A protein surface that mixes greasy side chains with polar groups poses an awkward chemical problem. A binder has to cover the hydrocarbon closely, yet any polar group it cuts off from water needs a new hydrogen-bond partner. One such surface lies across strands and loops of the molecular chaperone GrpE from Rhodococcus, the target of this nanobody design. All structures and binding effects here were computed, and none was measured.

Target sequence: MSPQMRERIDELIAAADVAADGPERAAATARLADLGVERLAVAPGTRFDPSRHRAVAVTPAAAPAEENLVVAMIRPGWCHEGQILRYVEVRVQVPPAQCPTPGAS

Starting nanobody: DVQLQESGGGLVQAGGSLRLSCAASGSILLLQILGWWRQAPGKEREFVARIQRGQDPKLADSVKGRFTISIDSAENTLALQMNRLKPEDTAVYYCFAELLREYWGQGTQVTVSS

Predicted starting complex, target first:
């Protein structure tokens, strides 16, 4: 991928992130698709996939069966020809002991 | 908070090999960055090796070609294979991981005798 193409892709991804409404976001997404850039997304309740997801927030799981499940997508991911440009940013459930302890150092 | 525990350190003669392991609490699959740092007596802690998911492993120039870093998801561990060890590799080796904040193990001693 040329540096000029990558810069154009980055600009469109930024536009999609800051889009004021759904039609504007959809337009940026469509232009990315024309360049071969695929949007990556995840639904709540899906198991965390380290090849496509990045945990940017955690929440305590109410039961062991809910550990490692995605609670919410924070930002979509993007890939081009099998290469991750940005992982899907997610909030994920973890064992309560694994949550950051306030004031601990 | 993620708990990290190193093992596999010890005394070895120059030219020998050791394999360090780092056990993580919770799923190692959630950890985005994993790695090894080391600290020799009287020196600052220095970078040894790192894995960031989706990228090739990175190693310090001083250990390239001799050390290999890997993840064993089935055992939920991070490993450091150390070959052709030199006295200069003598240090306490610390496991490092990142999930929202940085976490460190307590360290394991590696001593390489000449």

Numbering runs sequentially along each chain, without an antibody numbering scheme. In the starting model, the binder's CDR1 loop lay against target F48, P50, R54 and V92, and CDR2 reached target P50 and Y87. CDR3 covered target V56, A57, V58 and P100, while the binder's N-terminus hydrogen-bonded to the stretch around target Q98. A script chose the substitutions, and each round was compared with the working design, the best one up to that point.

Round 1 tried L99→F in CDR3, which left the binder about equally potent in the prediction. The leucine had rested on target V58, and the larger ring also reached target A55 and Q98. Next door, however, binder L100 lost target A57, so the gain and loss may have cancelled. The starting sequence remained the working design.

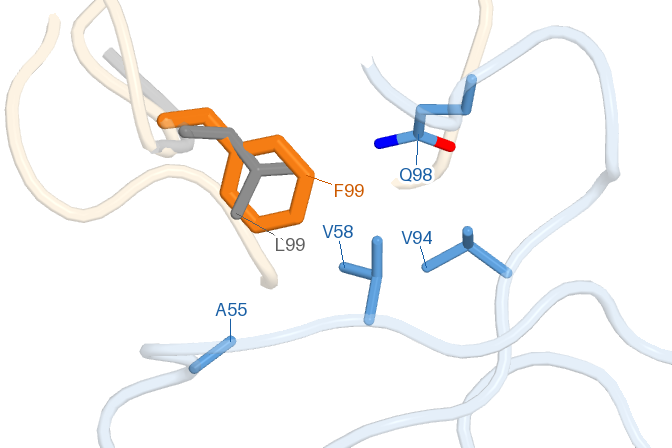
L99→F beside target A55, V58, V94 and Q98, with the old side chain in gray, the new one in orange and target residues in blue. In every panel, a dashed line is a polar contact in that particular model; some don't hold up in repeat predictions, and the text doesn't count them.

With L29→R engineered into CDR1 in round 2, the target was predicted to find the binder a tighter partner. The leucine had leaned on target P50, whereas the arginine only grazed F48 and P50. Elsewhere in the loop, binder Q32 gained a hydrogen bond to the backbone of target H53, suggesting an indirect benefit through the way CDR1 sat. R29 entered the working design.

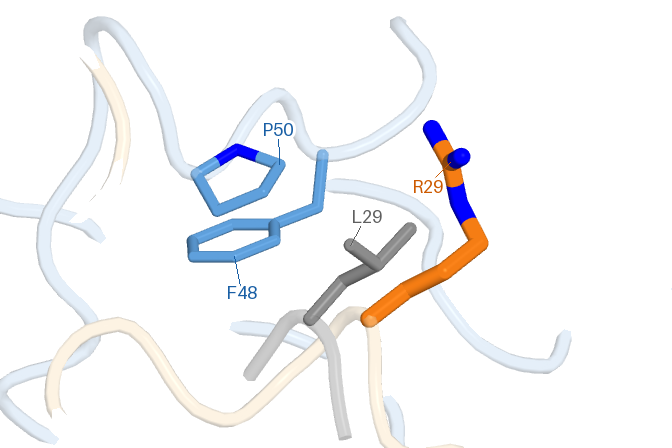
L29→R with target F48 and P50.

For the Q55→F variant of round 3, computed binding stayed about the same. This CDR2 glutamine had hydrogen-bonded to target Y87, and the phenylalanine instead lay against I84 and Y87. Binder Q32 picked up a hydrogen bond to Y87 but lost the one to H53. Binder S25 also lost its backbone bond to target Q98, and binder Q52 left Y87. The new greasy contact apparently only offset these losses, and Q55 stayed.

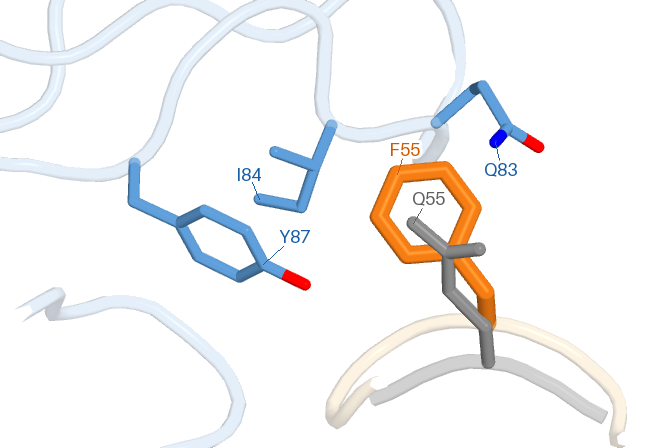
Q55→F with target Q83, I84 and Y87.

Once L100→M was made in round 4, the binder was predicted to bind far more loosely. The CDR3 leucine had covered target V56, A57, V58 and P100, but the methionine variant could not be placed reliably on the target. Methionine is similarly greasy, though unbranched and more flexible, and without a dependable structure the cause was unclear. L100 was kept.

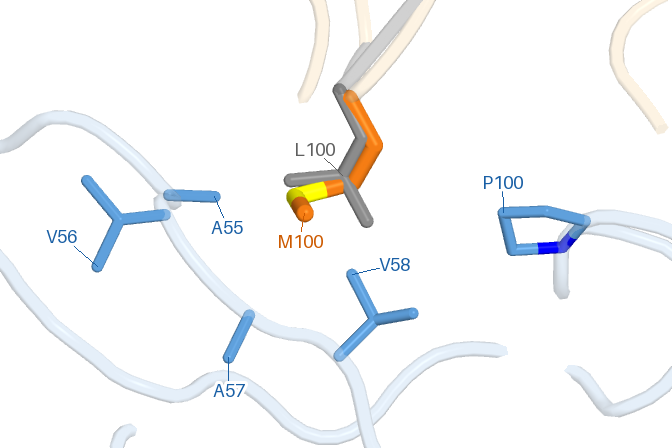
L100→M with target A55 through V58 and P100.

Round 5 brought R29→Q, and predicted binding went down. Glutamine sat against target P50 more firmly than arginine had, yet binder L30 lost target N68 and V94, and binder Q32 lost its bond to the H53 backbone. Both leucine and glutamine had now touched P50 more and fared worse, so position 29 seemed to matter through its neighbours. Arginine stayed.

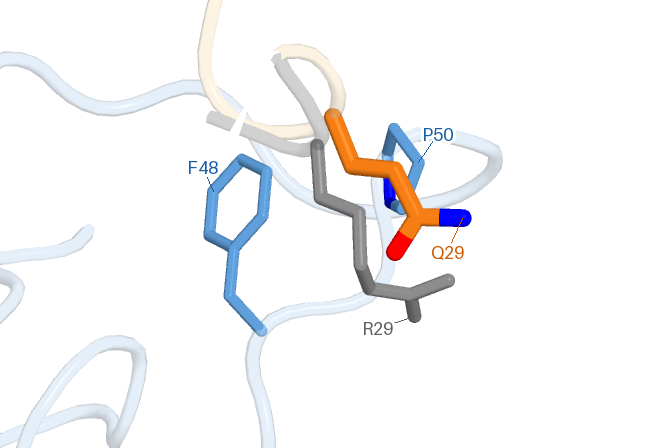
R29→Q with target F48 and P50.

Round 6 combined G26→L and R29→L in CDR1 with L100→M, which rendered the modelled binder far less potent. Binder G26 had only brushed target Q98, R29 had skimmed F48 and P50, and L100 had covered the patch around V56. No trustworthy complex emerged for comparison. The set reversed round 2 and repeated round 4, so it said little about L26 itself, and it was discarded.

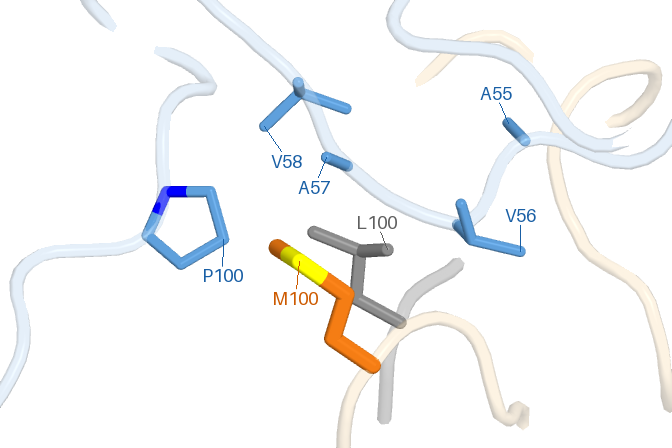
L100→M, one of this round's substitutions, with target A55 through V58 and P100.

Given L99→N in round 7, the target was expected to find a much looser partner. In the working design, the leucine made only light contact with target A55, V58 and Q98, and with asparagine the binder's placement became uncertain. A short polar amide is plausibly a poor match for alanine and valine, which offer it no side-chain hydrogen bonds. The substitution was dropped.

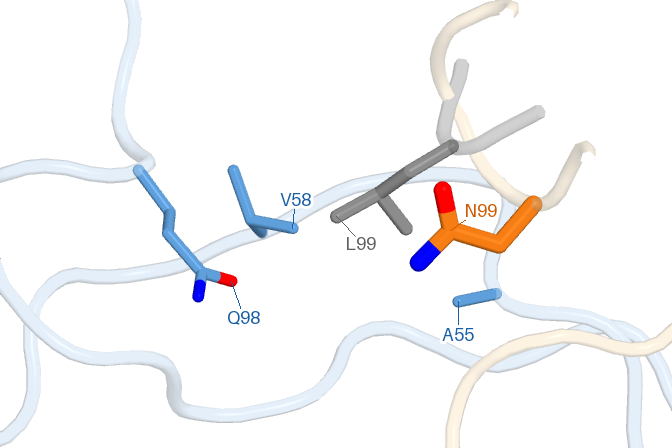
L99→N with target A55, V58 and Q98.

For round 8's variant, carrying I33→V, R101→E and Y103→W, predicted binding deteriorated. Binder position 33 in CDR1 made no lasting target contact with either side chain. In CDR3, R101 had touched target P100 and S105 and hydrogen-bonded to the A104 backbone, while Y103 had grazed P100. Neither replacement held on, and binder D1 lost P100 too. Releasing the target's tail may have been costly, but no single substitution could be blamed, and none was kept.

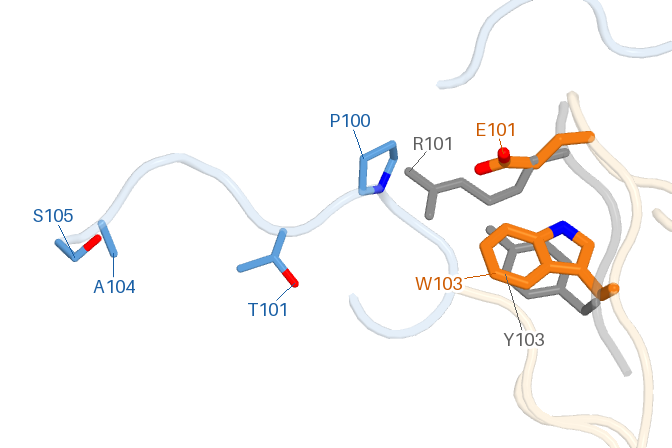
R101→E and Y103→W with target P100, T101, A104 and S105.

Once R53→L and R101→N were installed in round 9, the binder was expected to hold the target far more loosely. R53 in CDR2 had rested against target P50 and made a backbone hydrogen bond to Y87, while binder R101 had held the tail. The variant gave no credible bound arrangement. Removing long, charged side chains from separate parts of the interface left the responsibility ambiguous, and both arginines stayed.

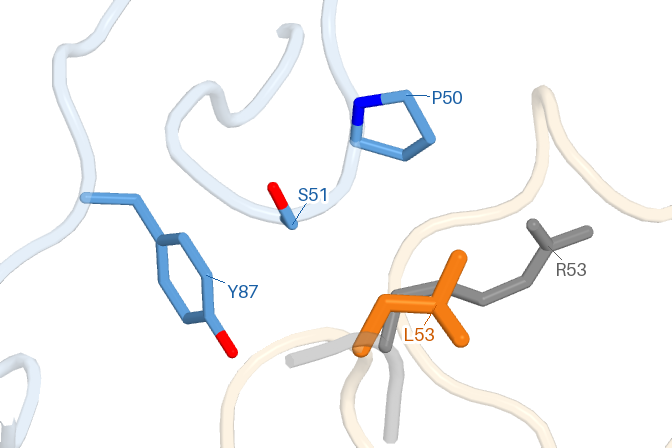
R53→L, one of this round's substitutions, with target P50, S51 and Y87.

Round 10 paired Q32→N with L99→F, and computed binding went up. The CDR1 asparagine kept glutamine's bond to the target H53 backbone and its contacts with R54 and Y87, and added a bond to the P50 backbone. Binder F99 turned light contact with target A55, V58 and Q98 into close packing. Binder Q55 moved its hydrogen bond from target Y87 to the I84 backbone, while binder S25 lost target Q98 and L100 lost target A57.

The shorter amide may have fitted the target's loop backbone better while the ring filled space. F99 had been neutral in round 1, but that was before R29, so the credit could not be cleanly divided. Both joined the working design.

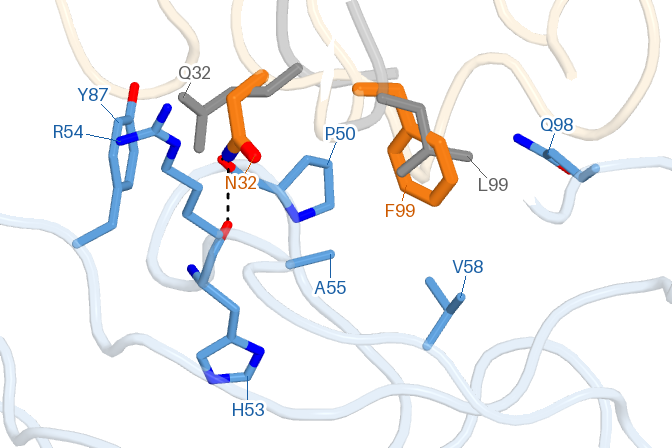
Q32→N and L99→F with target P50, H53, R54, A55, V58, Y87 and Q98.

Round 11 returned to Q55→F, which this time made the binder more potent in the prediction. The ring exchanged glutamine's hydrogen bond to the target I84 backbone for nonpolar contact with that residue. Binder L30 gained target V92, although binder Q52 left Y87. Unlike in round 3, position 32 kept its bond to target H53, which may have let the greasy contact pay off. F55 was carried forward.

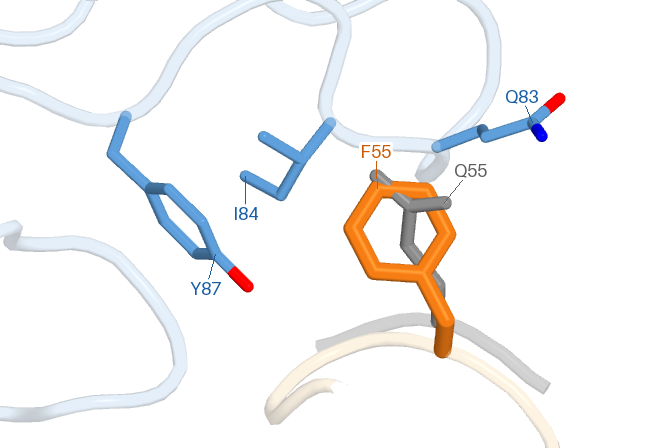
Q55→F with target Q83, I84 and Y87.

With N32→S, F55→Y and Y103→W built in for round 12, the target was predicted to find a far looser partner. Binder N32 had bonded to the target's P50 and H53 backbone, F55 had lain on I84, and Y103 had skimmed P100. Serine might not span the same gap, and tyrosine adds a hydroxyl that needs a partner. These remained guesses, since the variant had no reliable docking position, and the set was rejected.

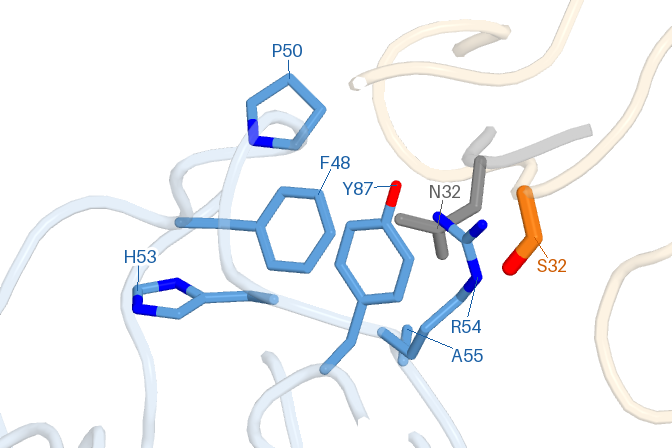
N32→S, one of this round's substitutions, with target F48, P50, H53, R54, A55 and Y87.

For L100→M, revisited in round 13, modelled binding was essentially unchanged. Methionine kept target V56 and P100 and traded V58 for A57. The substitution that had been so damaging in round 4 was now tolerated, perhaps because N32, F55 and F99 steadied the complex. With no clear gain, the working design kept leucine.

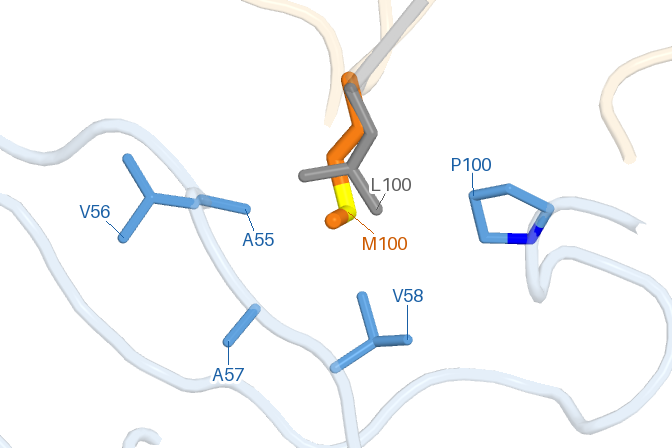
L100→M with target A55 through V58 and P100.

Once F99→L and R101→Y were made in round 14, the binder was computed to bind much more loosely. Leucine only brushed target A55, V58 and Q98, where the ring had fitted closely. Tyrosine lay against target P100 but gave up the hydrogen bond that arginine by then made to the target T101 backbone. Either loss could have contributed, and neither substitution was retained.

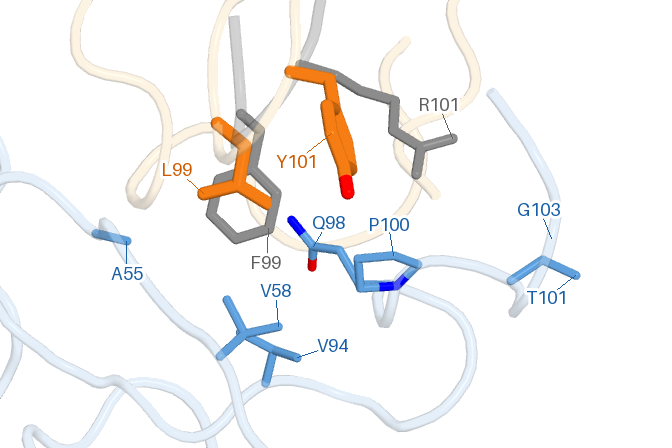
F99→L and R101→Y with target A55, V58, V94, Q98, P100, T101 and G103.

Round 15 joined N32→S to R101→L, and predicted binding fell sharply. The pair removed the binder side chains that had bonded to target backbone at P50, H53 and T101, and no convincing complex resulted. Both S32 variants had now fared badly, consistent with a need for the amide, though serine was never tried alone. The working design stood.

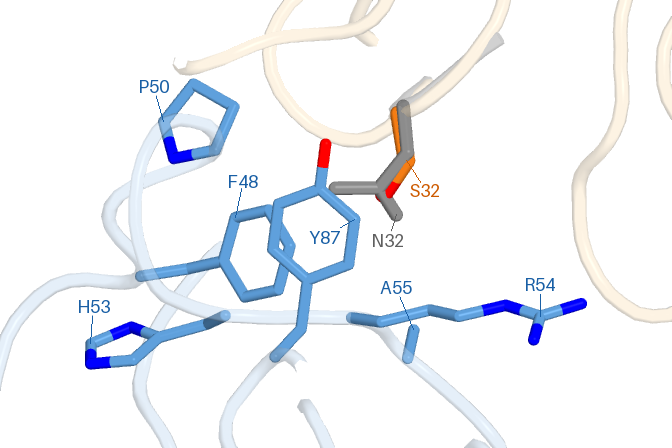
N32→S, one of this round's substitutions, with target F48, P50, H53, R54, A55 and Y87.

In round 16, L100→Y rendered the binder far less potent in the calculation. Tyrosine touched the same target V56, V58 and P100 as leucine, and binder F99 even gained target F48, V92 and V94. But binder L30 lost V92 and V94, and binder S27 lost its backbone bond to target Q98. The bulky ring may have shifted CDR3 into space that CDR1 had been using. It was not kept.

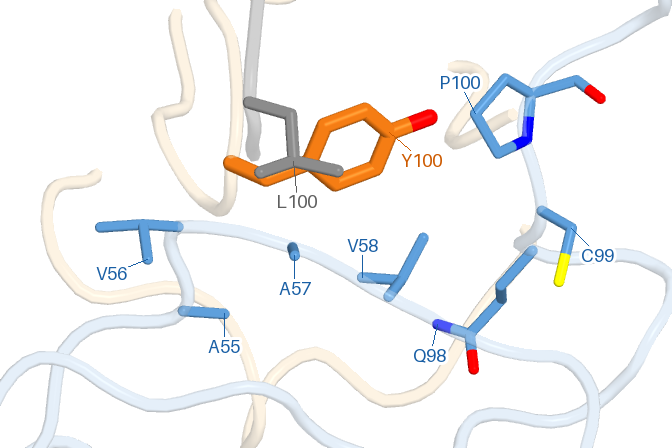
L100→Y with target A55 through V58, Q98, C99 and P100.

With G26→L, P57→T and L100→M introduced in round 17, the target was predicted to find the binder a tighter partner. Where glycine had just brushed target Q98, L26 nestled against V94 and Q98. Binder position 57 in CDR2 had no persistent target contact before or after. M100 kept target V56 and V58 and swapped P100 for A57, while binder D1 lost its backbone bonds to target A97 and C99 and its contact with P100.

Because M100 alone had been neutral on this same design, L26 or T57 was probably needed for the gain. The new hydrophobic contact made L26 an appealing explanation, but it was not isolated. All three were adopted.

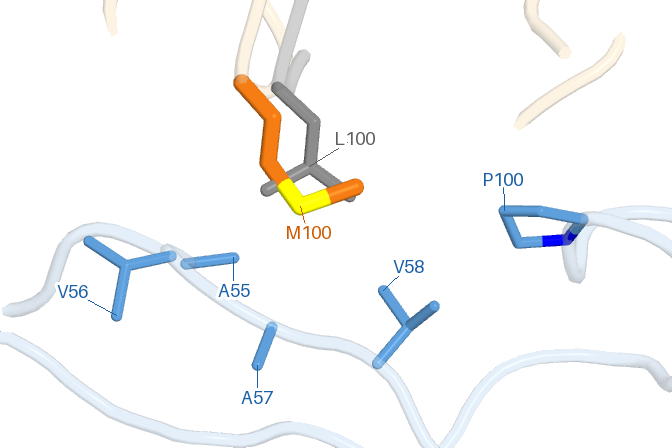
L100→M, one of this round's substitutions, with target A55 through V58 and P100.

That design was the best overall, with a confidently modelled interface and far better predicted binding than the start. It carried G26→L, L29→R, Q32→N, Q55→F, P57→T, L99→F and L100→M.

Final nanobody: DVQLQESGGGLVQAGGSLRLSCAASLSIRLLNILGWWRQAPGKEREFVARIQRGFDTKLADSVKGRFTISIDSAENTLALQMNRLKPEDTAVYYCFAEFMREYWGQGTQVTVSS

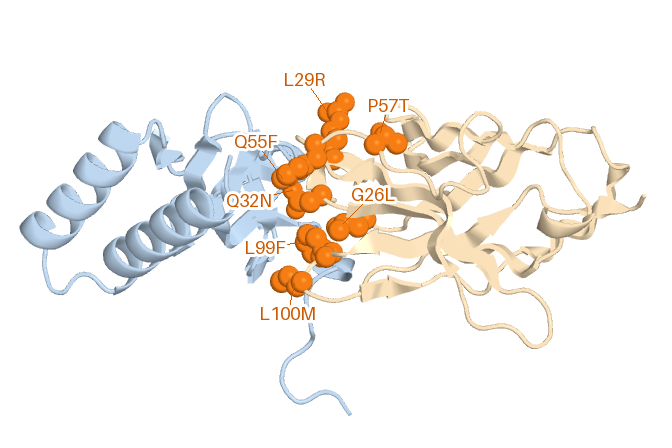
The final complex, with the target in pale blue, the binder in pale orange and side chains that differ from the start as orange spheres.

For this target, the predictions favor hydrophobic cover anchored by hydrogen bonds to backbone. The cover came from binder L26 on target V94 and Q98, L30 on F48, N68 and V92, and F55 on Q83, I84 and Y87. In CDR3, they favor phenylalanine at 99 against target A55 and V58, with a nonaromatic, greasy side chain at 100 along target V56 to V58. The polar anchors were binder N32, bonded to the target's P50 and H53 backbone, R53, which rested on P50 and S51 and made a backbone bond to Y87, and S25, whose backbone reached Q98. Arginine was preferred at 29 despite little direct contact.

The predictions argue against a small polar residue at binder position 99, tyrosine at 100 and glutamine at 29. They also suggest caution over serine at 32 or replacing R53 or R101, although those substitutions were only seen in combinations. F55 paid off, and M100 was tolerated, only once other parts of the interface had changed, so both are best judged together with their surroundings.